# Fitting a minibinder to the penicillinase repressor

The surface to be covered on the bacterial penicillinase repressor combines helices and loops near its N-terminus with helices from the second half of its chain. The minibinder has 90 residues, with two helices joined by a loop. All structures and binding outcomes here are computed, not measured.

The target: MPQLKESELEVLRILWEQGPQKPAEIQEQFAWIIENGTLRSVLRGLVESGHATREKQGKAYFYRASASKRNMLSKMFRRMADVFTGGSPAELITQLVQAEKLSPDEIEQLRQIAQDEPKRPKKKQRK

The starting binder: DSDSKFLRRRFKRFLYRIIKKLAPFYMAFPPEQNPDENEDEEEEEKEKEEEESEEEEEEAAAAVVKYFYPLMKDYLQELILDALKKIAKQ

Folding the sequences together gives this model.
Amino acid sequence: MPQLKESELEVLRILWEQGPQKPAEIQEQFAWIIENGTLRSVLRGLVESGHATREKQGKAYFYRASASKRNMLSKMFRRMADVFTGGSPAELITQLVQAEKLSPDEIEQLRQIAQDEPKRPKKKQRK
Amino acid sequence: DSDSKFLRRRFKRFLYRIIKKLAPFYMAFPPEQNPDENEDEEEEEKEKEEEESEEEEEEAAAAVVKYFYPLMKDYLQELILDALKKIAKQ
């Protein structure tokens, strides 16, 4: 069976882009063909995990993402941190970086890139 | 210039490896997230004809990268920068 993670992400993408949606509307916007039963299972899982909420309007449920992409990513990091480091996303990332066993030169290179230095060569500029 | 291109590719590869490690945890959160725990009176039909995990793991990582990379880049850059500064001082 394919991973439900991709279907969950596709649902969330649709909800982030479109706002509250009914299951039929979500199904129509999927990038691939998804069966109704599979979609319902994905939606149930998202609601149970807190990534989506639903509200009944008339006879249909409308689904909404519970948080923005940013909040979901932060939530994911907290879940990982709870398992590995006692709840600190910053410490988790530090451990993951340390696990790469980077040399000091590699660390400095990555620091420069992480500061978002696009392409303008700085050796010619006198800033 | 080849240094800049090399560094960008190296950073993307590093970020990809971090994101790949994160993908399983999105789905591996506590058992209470089991979709089968509370059937909603409709049909809960899930099939796991899955026996092949290595290729599935790569597919899951690709999906996480596809949807989360733009967001994770921004968020991770702050955390990675802090981590790199901390490690470099030691």

Each round edits the current lead, the best binder so far. Edited residues are always the binder's, and the partners they touch are the target's.

## Along both helices

The starting design has no reliably modelled pose. Which is predicted to bind more strongly, that design or one with Pro24→Arg in helix 1 and Val64→Leu and Pro70→Arg in helix 2? The variant appears stronger and becomes the lead. Arg24 finds no steady partner, Leu64 grazes Glu6, and the binder's Arg70 sits near the like-charged Arg13. These contacts explain little, but removing prolines may steady the helices.

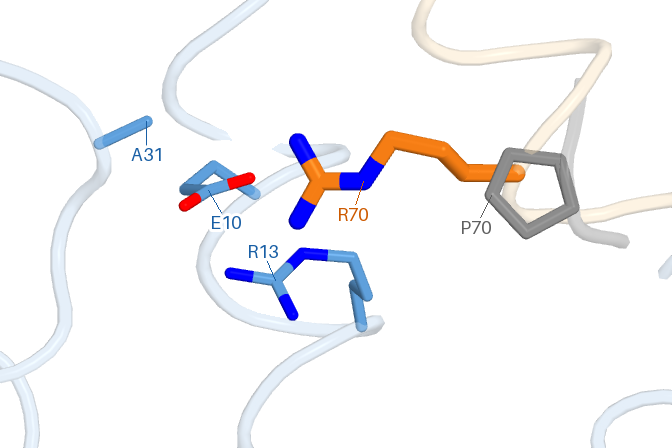
Pro70→Arg near target Glu10, Arg13 and Ala31, with the old binder laid onto the new pose, the old side chain gray, the new orange and the target blue. Here and below, any dashes link polar atoms that lie close in one sampled model; the text goes by what most predictions agree on, which may be fewer bonds.

Phe14 rests on Val97, Glu100 and Leu102, while Arg17 and Lys21 form salt bridges with Glu100. Which way do Phe14→Leu, Arg17→Ala and Lys21→Arg push predicted binding? Upward, and all are kept. Leu14 retains Glu100 and Leu102, Ala17 gives up its bridge, and Arg21 keeps its own while reaching Leu96. The binder's Tyr26 also gains a hydrogen bond to the Leu4 backbone. A single bridge to Glu100 may be enough.

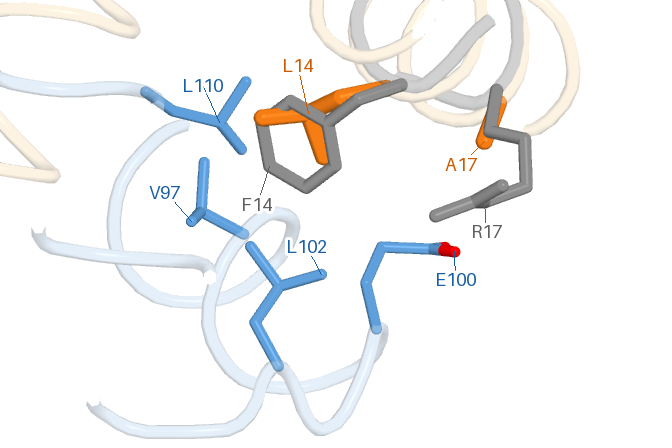
Phe14→Leu and Arg17→Ala beside target Val97, Glu100, Leu102 and Leu110.

## The aromatic side chains

Besides that hydrogen bond, Tyr26 contacts Gln3, Met76 and Met80. Tyr67 meets Glu6, Glu10 and Trp32, and Tyr75 lies against the target's Arg70, Leu73, Ser74 and Phe77. Are Tyr26→Met, Tyr67→Trp and Tyr75→Leu an upgrade? No, a large predicted downgrade, with no dependable pose. Losing rings at 26 and 75 or adding bulk at 67 could each be responsible.

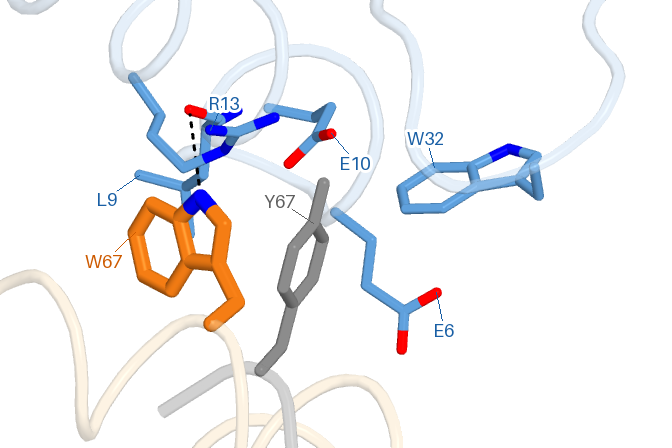
Tyr67→Trp among target Glu6, Leu9, Glu10, Arg13 and Trp32.

Leu14 sits on Glu100 and Leu102, Tyr75 on the patch around Phe77, and Ala88 just reaches Ile107. What is the net effect of Leu14→Gln, Tyr75→Thr and Ala88→Arg? A large loss in predicted binding, again without a settled pose. Polar replacements probably suit these largely greasy spots poorly.

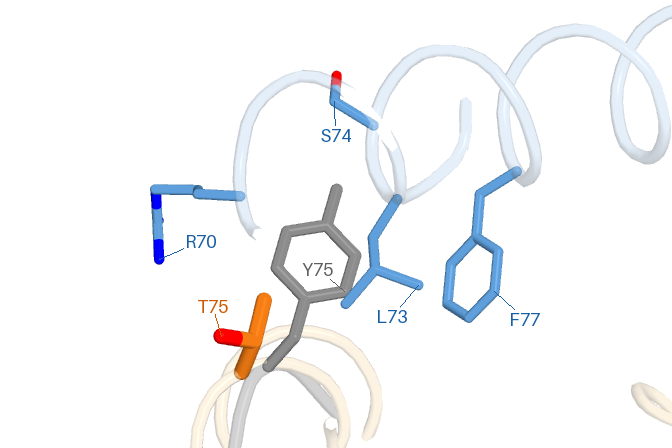
Tyr75→Thr, laid onto the earlier design's pose, beside target Arg70, Leu73, Ser74 and Phe77.

Phe25 covers Met80 and Phe84, and Tyr67 still meets Glu6, Glu10 and Trp32. How do Phe25→Leu and Tyr67→Ser change engagement? They strengthen it in the model, giving a new lead. Leu25 holds the same partners and Ser67 touches Leu9, while the binder's Leu22 gains Ile93. Smaller side chains may let the helices settle better.

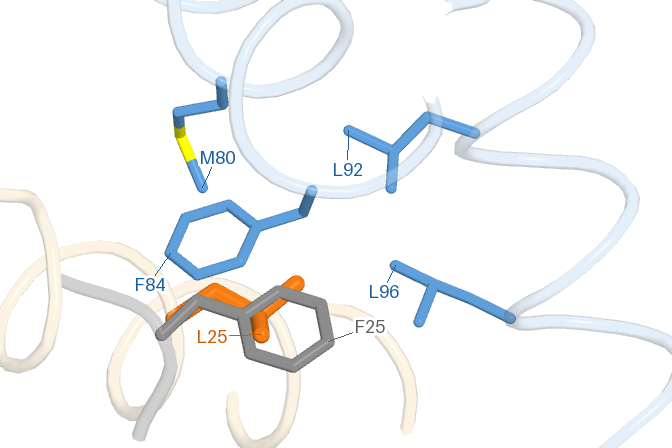
Phe25→Leu beside target Met80, Phe84, Leu92 and Leu96.

Leu14 contacts Glu100 and Leu102, and Phe29 contacts Arg79, Met80 and Val83. With Leu14→Tyr and Phe29→Trp, does the binder gain or lose affinity? It is predicted to lose. Tyr14 adds Leu110 and Trp29 adds Gln3 and Phe84, but the binder's Ile80 and Ala83 come off Val97. The extra bulk may prop the interface open.

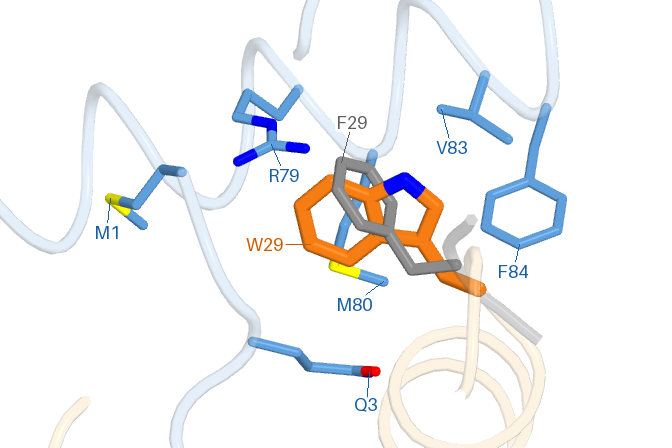
Phe29→Trp beside target Met1, Gln3, Arg79, Met80, Val83 and Phe84.

## The connecting loop and the hydrophobic face

Gln33 and Asn34, in the loop, have no steady partners, while Lys85 leans on Arg111. How does a variant with Gln33→Met, Asn34→Trp and Lys85→Ser rank against the lead? They look equivalent in predicted binding, so the lead stays. Ser85 hydrogen-bonds to Arg111, and the new loop residues remain unengaged, presumably too far from the target to help.

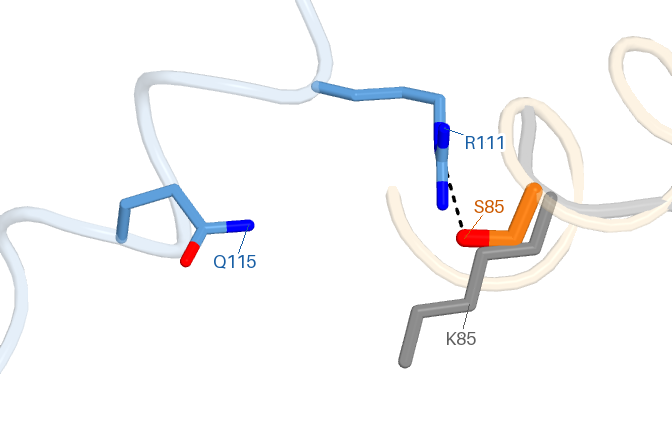
Lys85→Ser near target Arg111 and Gln115.

Ile18 nestles against Leu96 and Val97, and Ala28 brushes Phe84. Where do Ile18→Val and Ala28→Glu move predicted binding? It stays about level, and neither is kept. Both retain their partners, suggesting that valine is still large enough at 18.

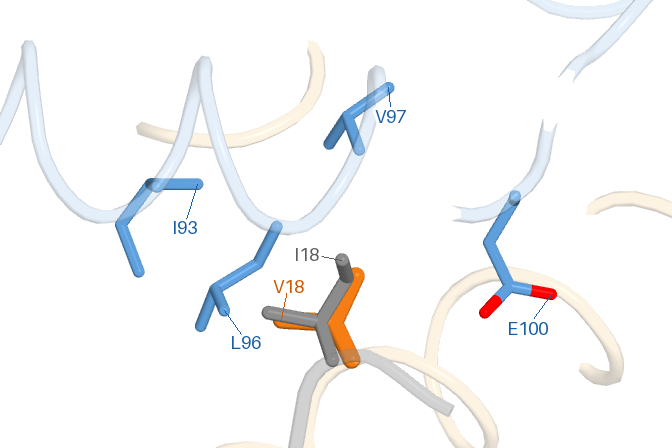
Ile18→Val beside target Ile93, Leu96, Val97 and Glu100.

Phe11 rests on Leu110, Ile18 on Leu96 and Val97, and Tyr75 on Leu73 and Phe77. Do Phe11→Leu, Ile18→Ala and Tyr75→Phe make an upgrade? No, a predicted downgrade. Phe75 keeps its partners and adds the target's Arg70, but Leu11 only skims Leu110 and Ile113, and Ala18 hardly reaches Leu96. Thinner packing along helix 1 is the likelier cause.

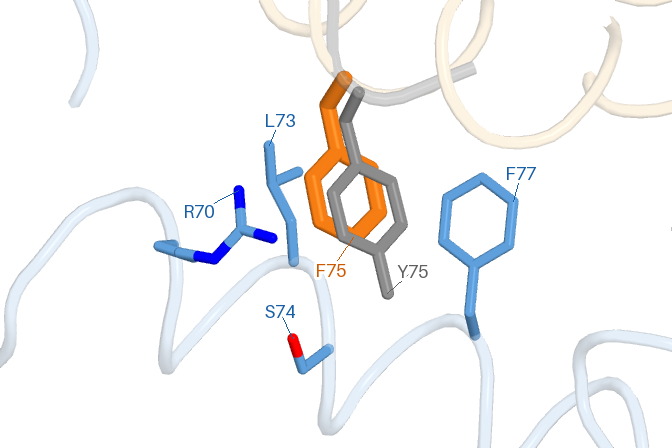
Tyr75→Phe beside target Arg70, Leu73, Ser74 and Phe77.

Leu25 covers Met80 and Phe84. Tyr26 touches Gln3, Leu4, Met76 and Met80, with hydrogen bonds to Gln3 and Leu4. What do Leu25→Ile and Tyr26→Ala do overall? They bring a net loss in modelled binding. Ile25 keeps both partners, whereas Ala26 is left with a faint touch on Met80, which points to the missing tyrosine.

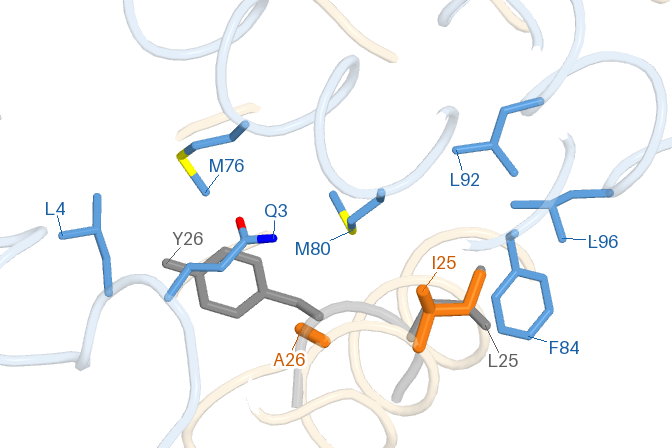
Tyr26→Ala and Leu25→Ile among target Gln3, Leu4, Met76, Met80, Phe84, Leu92 and Leu96.

## The rim and the target's C-terminal helices

Asp1 has no steady partner, Ile80 contacts Val97, and Leu81 contacts Ala114. How do Asp1→His, Ile80→Leu and Leu81→Pro alter engagement? They are predicted to strengthen it and are carried forward. His1 stays free, Leu80 lightly touches Ile93 and Val97, and Pro81 keeps Ala114. Elsewhere, the binder's Tyr26 gains Leu9 and its Met27 gains Glu6, though other contacts lapse. Proline usually disrupts helices, and the local contacts do not explain this gain.

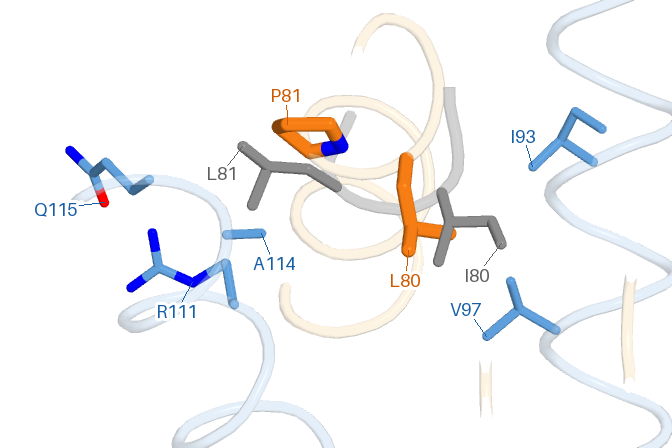
Leu81→Pro and Ile80→Leu near target Ile93, Val97, Arg111, Ala114 and Gln115.

Arg8 grazes Ile113 and Glu117. Phe29 rests on Val83, its backbone bonded to Gln3, and the binder's Arg70 lies against Arg13. Do Arg8→Tyr, Phe29→Tyr and Arg70→Ser gain or lose affinity? The prediction is a loss. Tyr29 adds Phe84, but Tyr8 and Ser70 make only glancing contacts, and the binder's Leu14 slips off Leu102. The packing of Arg70 may have been worth its charge repulsion.

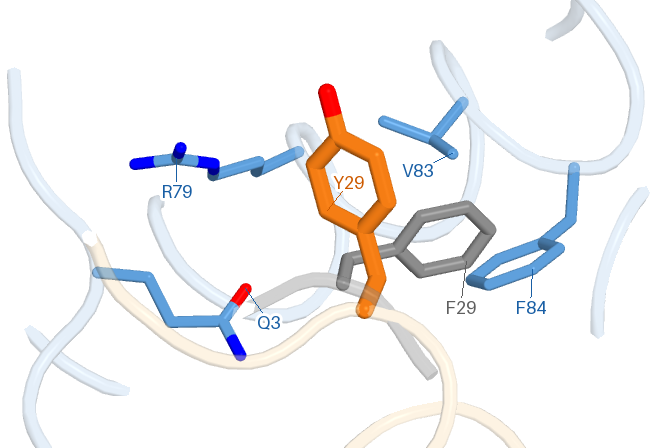
Phe29→Tyr beside target Gln3, Arg79, Val83 and Phe84.

Ala17 touches Glu100, Ile18 touches Leu96 and Val97, and Pro81 touches Ala114. Which should bind more strongly, the lead or a variant with Ala17→Tyr, Ile18→Ala and Pro81→Val? The lead, by a wide predicted margin, and the variant cannot be placed reliably. Alanine at 18 may again leave a gap, though either other edit could contribute.

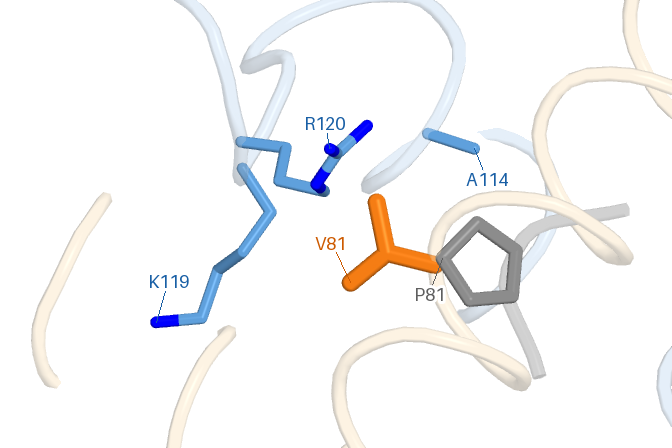
Pro81→Val near target Ala114, Lys119 and Arg120.

Ile18 sits on Leu96 and Val97, Glu32 skims Arg79, and Leu76 meets Ile93. In which direction do Ile18→Met, Glu32→Thr and Leu76→Trp push predicted binding? Sharply downward, leaving no trustworthy pose. A longer chain at 18 or a bulky ring at 76 may not fit this stretch of target helix.

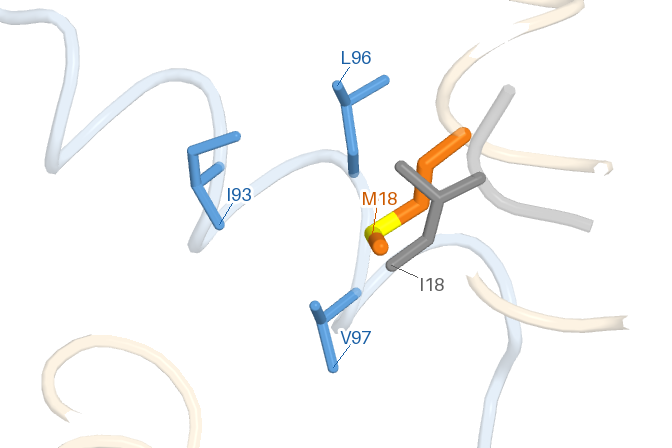
Ile18→Met beside target Ile93, Leu96 and Val97.

Leu7 contacts Gln109 and Ile113, Pro30 brushes Gln3 and Arg79, and Leu84 contacts Leu110 and Arg111. Are Leu7→Ile, Pro30→Met and Leu84→Phe an upgrade? Yes, a predicted upgrade, and the new lead. Ile7 keeps its partners, Met30 lies along Gln3, Leu4 and Lys5, and the binder's Phe84 extends to Val97 and Ala114. Both larger side chains plausibly fill available space.

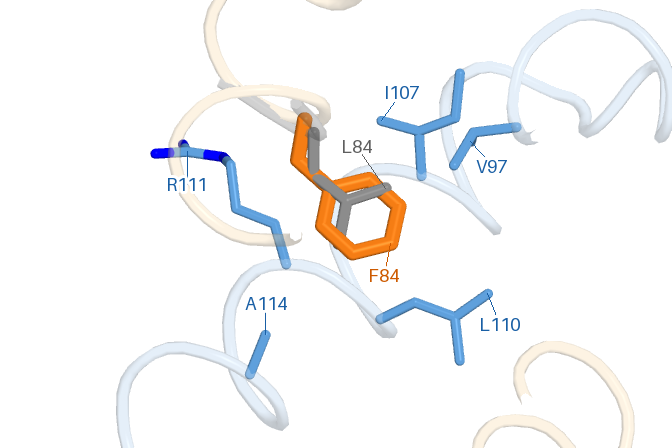
Leu84→Phe among target Val97, Ile107, Leu110, Arg111 and Ala114.

## Around the target's Glu100

Arg21 rests on Leu96 and forms a salt bridge with Glu100, while Leu76 meets Ile93. What is the net effect of Arg21→His and Leu76→Met? A large loss in predicted binding. Met76 keeps Ile93 and adds Phe77, but His21 retains only Leu96. The broken salt bridge is the natural suspect, since histidine is shorter and mostly uncharged.

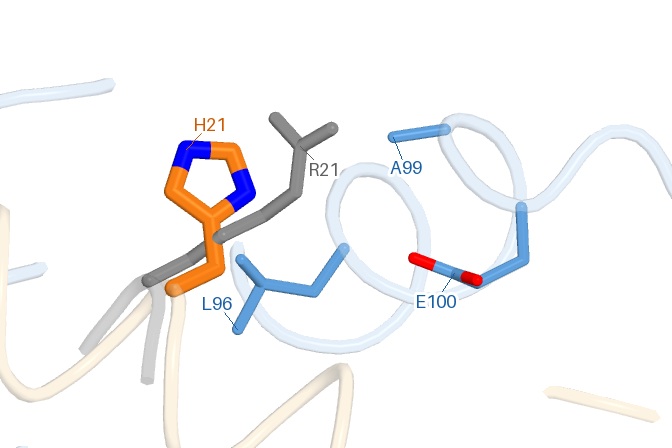
Arg21→His beside target Leu96, Ala99 and Glu100.

Arg21 has those same partners, while Ala60 and Gln77 have no steady ones. How do Arg21→Lys, Ala60→Lys and Gln77→Glu change engagement? They leave it about the same in the model, and the lead stands. Lys21 preserves both contacts, so either long, positive side chain seems to serve. Lys60 bridges to Glu6 and touches Trp32 without evident benefit, and Glu77 stays unengaged.

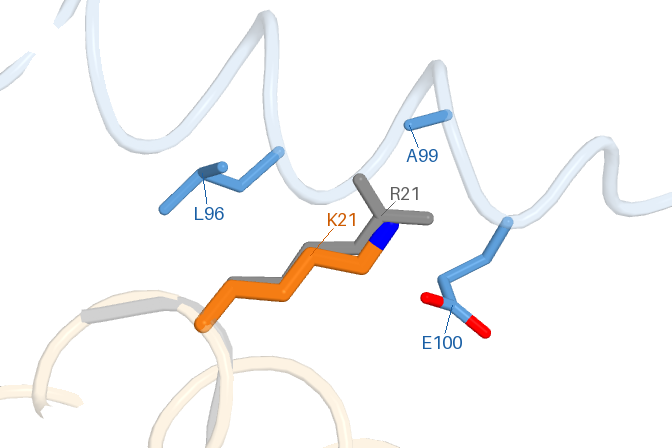
Arg21→Lys beside target Leu96, Ala99 and Glu100.

## What the target wants

The best design carries the edits from rounds 1, 2, 5, 11 and 15. It has a well-defined modelled interface and is predicted to bind far better than the start.

Its sequence: HSDSKFIRRRFKRLLYAIIKRLARLYMAFMPEQNPDENEDEEEEEKEKEEEESEEEEEEAAAALVKSFYRLMKDYLQELLPDAFKKIAKQ

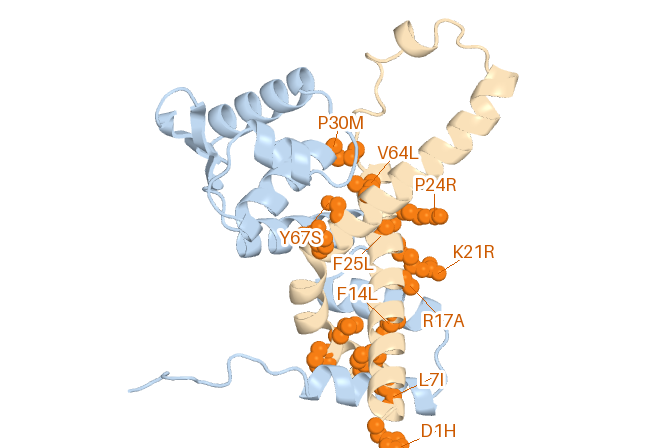
The final complex, with the target pale blue, the binder pale orange and side chains that differ from the start as orange spheres.

Because edits came in groups, individual preferences are inferences. On helix 1, the predictions favor a hydrophobic stripe: Phe11 on the target's Leu110, Leu14 on Leu102, isoleucine or valine at 18 on Leu96 and Val97, and Leu22 and Leu25 around Met80. They also favor arginine or lysine at 21 to pair with Glu100, and Tyr26 to combine packing with a hydrogen bond to the Leu4 backbone. Just past the helix, Met30 covers the target's N-terminus.

On helix 2, they favor small serine at 67, an aromatic ring at 75 against the target's Leu73 and Phe77, leucine at 76 on Ile93, and phenylalanine at 84 between Val97 and Leu110.

The predictions argue against prolines at 24 and 70, though one at 81 is tolerated. They also discourage shrinking 18 or 26 to alanine, losing the charge at 21, making 14 polar, and enlarging 29 or 76.